Minibinder design against flagellar FliJ

The target was the flagellar FliJ protein from Planctomycetota.

Target sequence: MKRFVWRLQRVLDVKTKQEQIKRIELFRLTETLAGKRSELRMRQRTMQDMLERIAQDASPRRLMAQEFFLRQAATNDEQMRRLRDQIAELGRRQKQMTAELLTLRRFKEGLERLRTQARERFIYEQEKLEQKDMDERATMTFARAESAKEHETVSEARDIGRKGFDRECCQ

Starting binder sequence: SRLAALLAFFRDKLLRVIRRARRAKDDDPDAYPAIVREADIYWRIYFYLYREYVDEEADDDDDD

Predicted starting complex, target first:
Amino acid sequence: MKRFVWRLQRVLDVKTKQEQIKRIELFRLTETLAGKRSELRMRQRTMQDMLERIAQDASPRRLMAQEFFLRQAATNDEQMRRLRDQIAELGRRQKQMTAELLTLRRFKEGLERLRTQARERFIYEQEKLEQKDMDERATMTFARAESAKEHETVSEARDIGRKGFDRECCQ
Amino acid sequence: SRLAALLAFFRDKLLRVIRRARRAKDDDPDAYPAIVREADIYWRIYFYLYREYVDEEADDDDDD
């Protein structure tokens, strides 16, 4: 019994591994991007909450809160700007990695289709060889039994619609 | 940017006016209410500009 051996299997294995690695890298990038966006939103909310508290405070103590906000705003605005730049850069890299992953996937799928075609051809050739062996055994059995009449009906008996040849044994 | 420069200008102006108000509370009580009113005017301008700045930065991010 011969097993199926495909010449491009190593190429498929390499591309499968490359796809897996790229998928992990894209997942990590997506997590980092989500974290950066969450931090940006939190910084925006913090500043907005301070402004709302100041707006509701009619007392002279609001001057201290206003001064605190003004000092925090300069630093926070710089940090938010840096986050926006990082988000934009990571977003471009995410788009690029997604395109690369799709290219790898399409290439891998093409190889898998070729492998399926090669496997189907291999199975057909094995079935053909098994039919030849069965015909040779039937000829030898017929010659030994000395009854040519009963065994010469080979094509009638196993056509095909009948004869129960186990094409399944070609697995 | 121009909006960021305006924010920086009014931030510095506000910090000076608030400092003046704190000194006047003890040193010149009659002037204190007017200085607080001046700070409120500059705060209203700064608050408007700050919201425009935040909205403008968000729109630039969305366009990219």

All structures and binding outcomes here were computed predictions, and none was measured.

The first design changed V to L at position 54, in the binder's second helix, where valine had no lasting contact with the target. Under this substitution, predicted binding was better. The leucine lay against target Q44 and Q48, probably because its extra carbon let it reach them, and binder Y50 and Y53 gained contact with target M47 and M80, respectively. This design became the baseline.

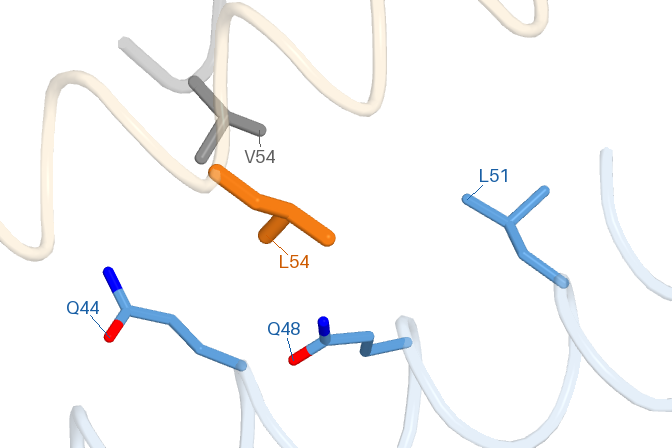
V to L at position 54 near target Q44, Q48 and L51, with the old side chain gray, the new one orange and target residues blue. Only one of the repeated predictions is pictured each time, with dashes for its possible hydrogen bonds; the description keeps to bonds found in a majority of the models.

The next design combined Y to V at position 50 with D to F at position 62, both in the second helix. Y50 had touched target M47, L51, F69 and A73 and hydrogen-bonded to D77, while D62 had no stable partner. Against the baseline, the pair lost heavily on predicted binding. Valine kept only target L51, and phenylalanine found nothing. Losing the tyrosine's broad contact was the likelier cause, although the two substitutions were not separated.

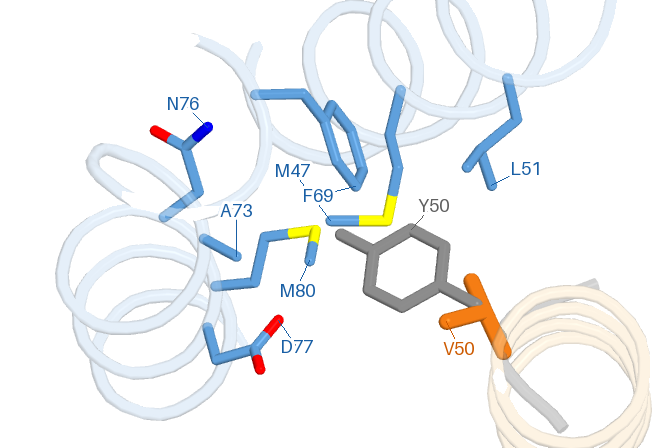
Y to V at position 50, with target M47, L51, F69 and D77.

Y to F at position 50 removed just the hydroxyl that had bonded to target D77. All told, this variant was predicted to bind far more weakly. The ring still met target M47, L51 and F69 but no longer A73 or D77. Hydrophobic bulk was apparently not enough here, and the hydrogen bond may have held the ring in place.

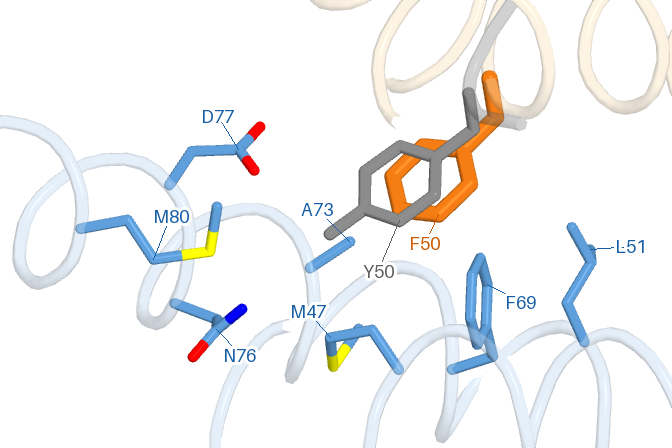
Y to F at position 50, with target M47, F69, A73 and D77.

In the first helix, L to Y at position 15 replaced a leucine that rested on target L70. Following this substitution, the binder was expected to bind more weakly. Tyrosine kept that contact and hydrogen-bonded to the L70 backbone, while binder R11 lost its own bond to that backbone and its contacts with target L70 and A74. The larger ring may have displaced R11 in this design.

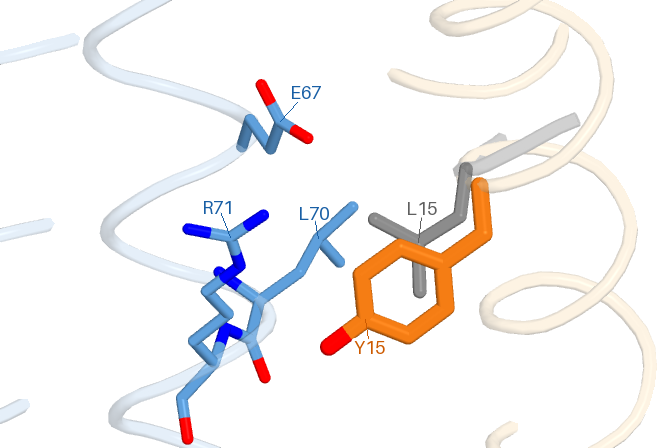
L to Y at position 15, with target E67, L70 and R71.

D to Q at position 64 removed a negative charge from the binder's last residue, which had no regular contact with the target. The change did not appreciably alter predicted affinity. Glutamine found no partner either, as might be expected at a loose chain end. Binder R11 again lost its backbone hydrogen bond, so that bond alone seemed to matter little.

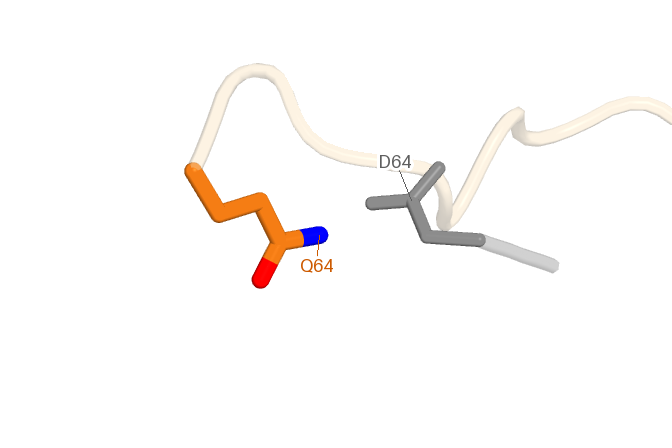
D to Q at position 64, with the old binder laid onto the new pose and no target residue near enough to draw.

W to F at position 43 came with E to V at position 57, both in the second helix. W43 had covered target L51, I54, Q66, F69 and L70, and E57 had formed a salt bridge with target R84. The variant's modelled grip was about as tight as before. The smaller ring gave up target F69 and L70 and picked up A55. Valine touched target L40 and R84, and binder D60 took over the salt bridge. Gains and losses may have cancelled.

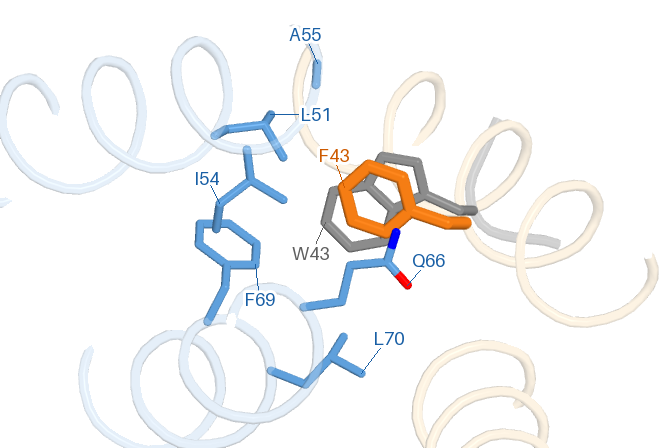
W to F at position 43, with target L51, I54, Q66, F69 and L70.

Another design in that helix paired D to R at position 40 with D to A at position 61. D40 had formed a salt bridge with target R62, and D61 had only grazed target L40 and R41. Under these substitutions, predicted binding was essentially unaffected. The arginine made no lasting contact, alanine settled against target L40, and binder E57 gained contact with target Q44. Either the bridge was worth little or these gains offset it.

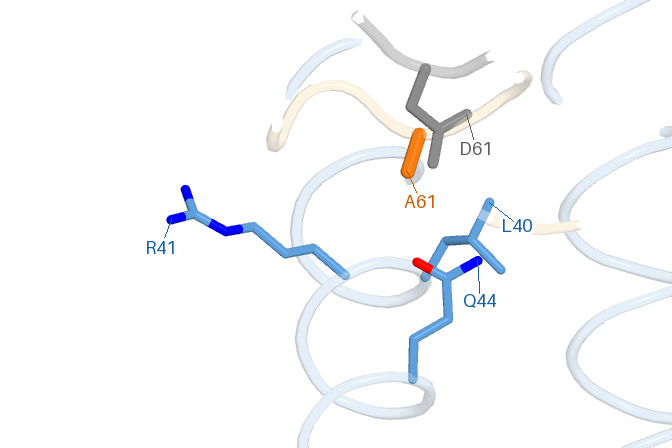
D to A at position 61, with target L40, R41 and Q44.

R to K at position 22 altered a first-helix residue that formed a salt bridge with target E67. Against the baseline, it likely tied on predicted binding. Lysine kept the bridge, suggesting that either positive side chain could serve.

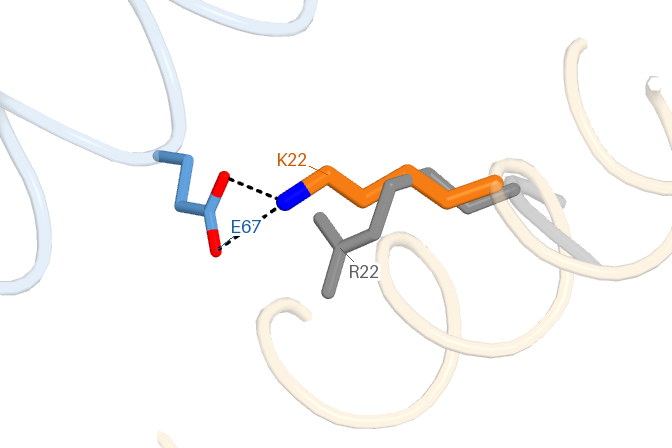
R to K at position 22, with target E67.

Y to Q at position 53 removed a second-helix ring that lay against target D77 and M80. All told, the variant was predicted to bind about as well as the baseline. Glutamine left M80 but hydrogen-bonded to D77, in what looked like an even trade of nonpolar for polar contact.

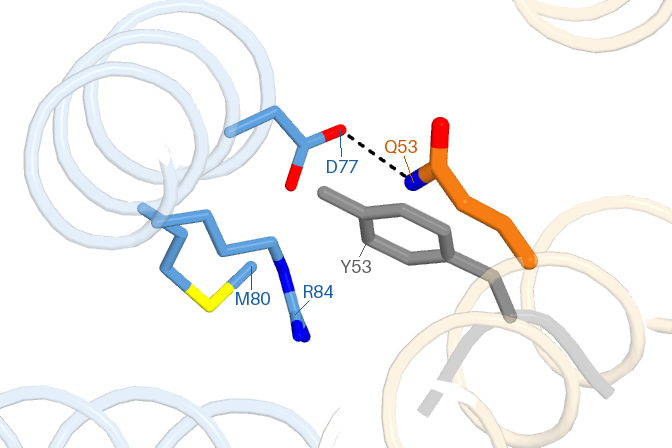
Y to Q at position 53, with target D77, M80 and R84.

L to M at position 15 put a flexible chain where leucine had touched target L70. Following this substitution, the binder was expected to bind roughly as strongly as before. Methionine kept L70 and also reached target E67 and R71, but nonpolar contact with these charged residues presumably added little.

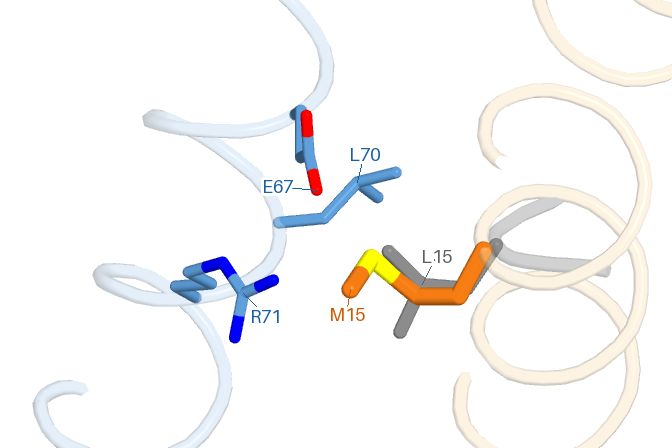
L to M at position 15, with target E67, L70 and R71.

F to A at position 47 was combined with D to I at position 61. F47, in the second helix, had leaned on target L51 and A55, while D61 had only brushed target L40 and R41. Together the changes increased predicted affinity. Alanine scarcely reached target L51 and isoleucine had no consistent partner, but binder R51 now met target L51 and binder L54 met target M80. Removing the ring may have let the helices settle together, though neither substitution was tested alone. This design became the baseline.

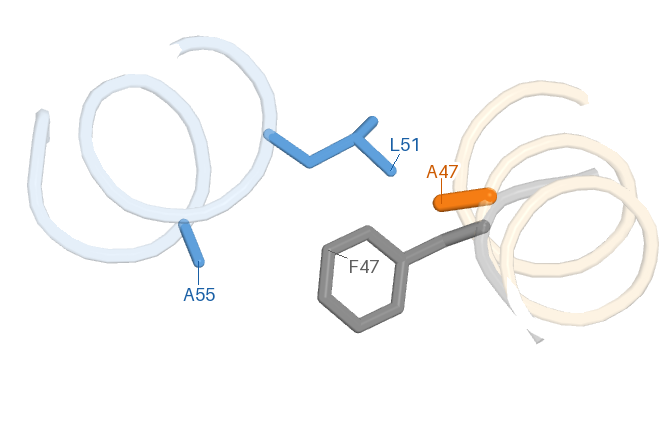
F to A at position 47, with target L51 and A55.

D to H at position 40 removed the acid that paired with target R62. The variant's modelled grip was hardly tighter or looser than before. Histidine only skimmed target R62, L63 and Q66, which suggested that the salt bridge contributed little.

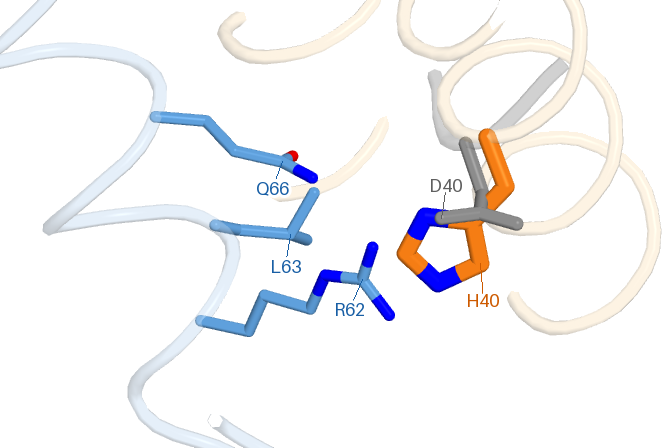
D to H at position 40, with target R62, L63 and Q66.

Y to D at position 50 came with A to V at position 58, further along the same helix. Y50 had still bonded to target D77 amid M47, L51, F69 and A73, whereas A58 had lightly touched target Q44 and R84. Under these substitutions, predicted binding was worse. The binder adopted a different pose, in which neither new residue held a contact. An aspartate would lack the ring and could repel target D77, fitting the earlier losses at position 50, but the valine's share was unknown.

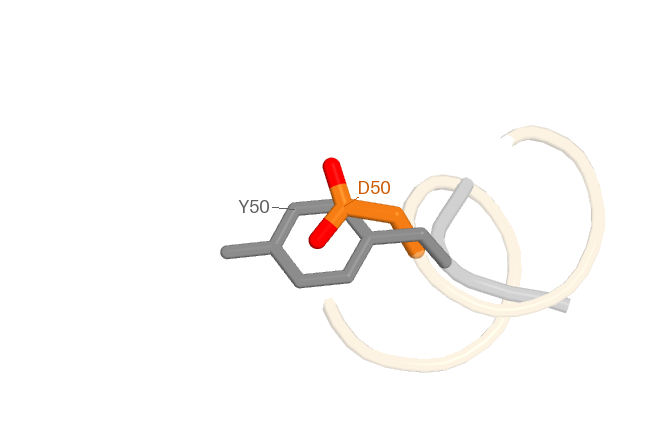
Y to D at position 50, with the old binder laid onto the new pose and no target residue near enough to draw.

I to N at position 61 replaced an isoleucine that had no stable target contact. Against the baseline, predicted binding was a likely tie. Asparagine only grazed target L40 and R84, so this position did not seem to need a hydrophobic side chain.

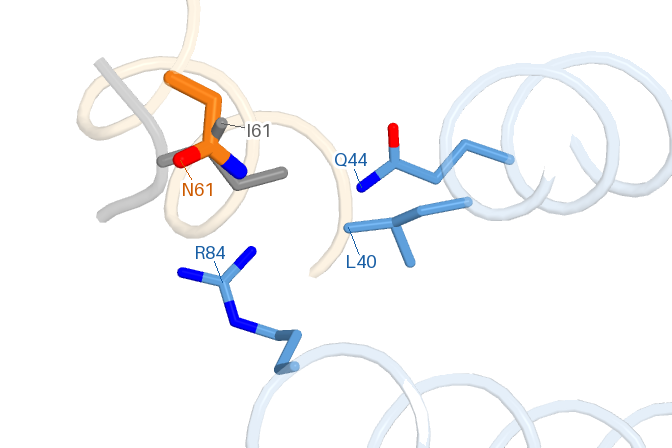
I to N at position 61, with target L40, Q44 and R84.

A to Y at position 39 enlarged a second-helix residue that had just reached target L63. All told, the variant was predicted to bind much as the baseline did. Tyrosine lay against target L63 and Q66 and hydrogen-bonded to Q66, while binder R11 lost its backbone bond. The contacts did not explain why the added surface brought no gain.

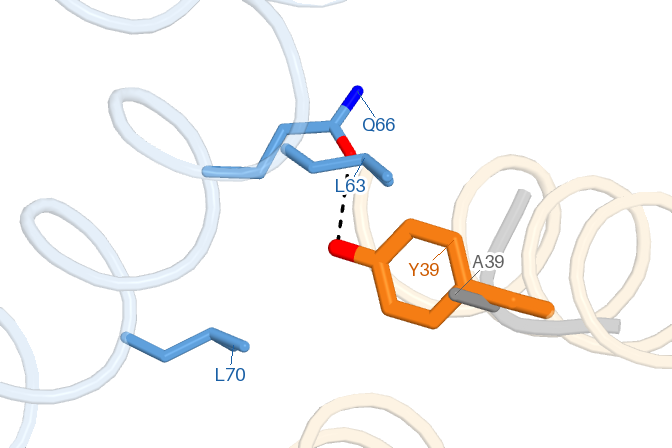
A to Y at position 39, with target L63, Q66 and L70.

R to A at position 11 was paired with E to P at position 57. R11, in the first helix, had touched target L70 and A74 and bonded to the L70 backbone, and E57 had formed a salt bridge with target R84. Following these substitutions, expected binding was about as strong as before. Alanine and proline kept only faint contact with L70 and R84, respectively, and binder L54 gained a backbone hydrogen bond with target Q44. Neither charged side chain appeared essential.

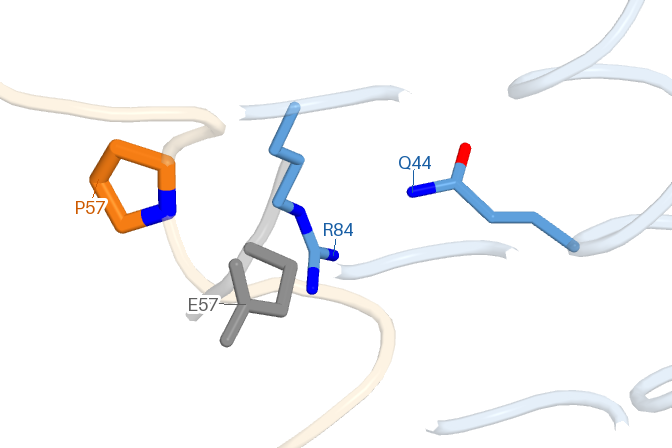
E to P at position 57, with target Q44 and R84.

L to Y at position 15 was tried on the current baseline, where leucine still rested on target L70. The change left predicted affinity about the same. Tyrosine kept L70, and binder R11 lost its backbone bond but this time retained its other contacts. Binder R19 also no longer sat near the like-charged target R71. Either difference might explain why tyrosine was now tolerated.

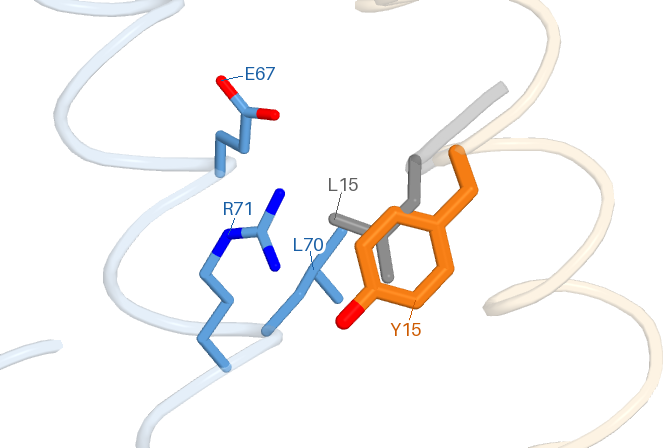
L to Y at position 15, with target E67, L70 and R71.

E to V at position 57, made alone, removed the glutamate that paired with target R84. The variant's modelled grip was tighter than before. Valine nestled against target L40, Q44 and R84, binder D60 supplied the salt bridge, and binder L54 gained a backbone hydrogen bond with target Q44. The binder thus seemed to add nonpolar contact while keeping a charge pair. The earlier tie with this substitution could have reflected the accompanying W to F at position 43, or the different baseline. This design was kept.

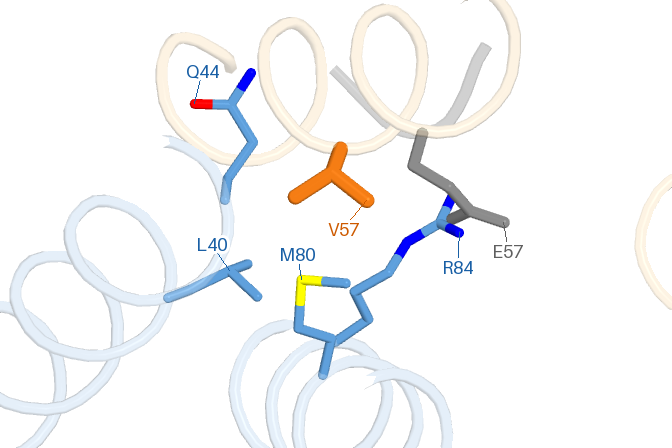
E to V at position 57, with target L40, Q44, M80 and R84.

That last design was the best overall, with a confidently modelled interface and far better predicted binding than the start. It carried F to A at position 47, V to L at position 54, E to V at position 57 and D to I at position 61.

Final binder sequence: SRLAALLAFFRDKLLRVIRRARRAKDDDPDAYPAIVREADIYWRIYAYLYREYLDEVADDIDDD

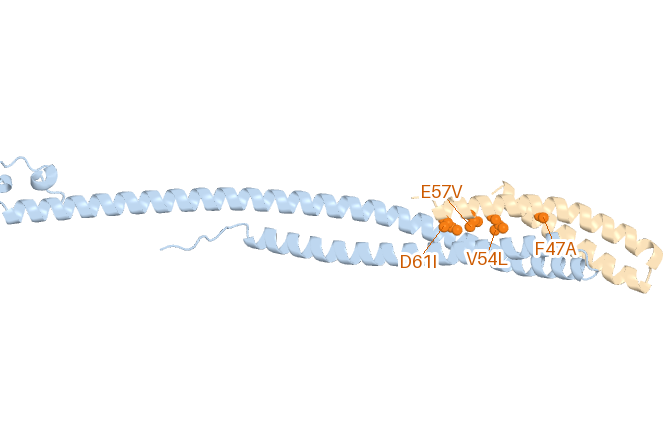
The final complex, with the target pale blue, the binder pale orange and side chains that differ from the start as orange spheres.

The predictions favored, above all, tyrosine at binder position 50, with its ring among target M47, L51, F69 and A73 and its hydroxyl bonded to D77. They also favored leucine at 54 and valine at 57, against the target stretch from L40 to Q48, with nearby acids such as binder D60 to pair with target R84. Alanine at 47 was favored only as part of a paired change.

Binder L14, L15, W43 and Y46 covered target L70 in the final model, though positions 14 and 46 were never varied. Either arginine or lysine suited position 22, opposite target E67, and positions 39, 40, 53, 61 and 64 tolerated the changes tried. The predictions argued against replacing Y50, even with phenylalanine, and gave no reason to put tyrosine at position 15, where it tied at best.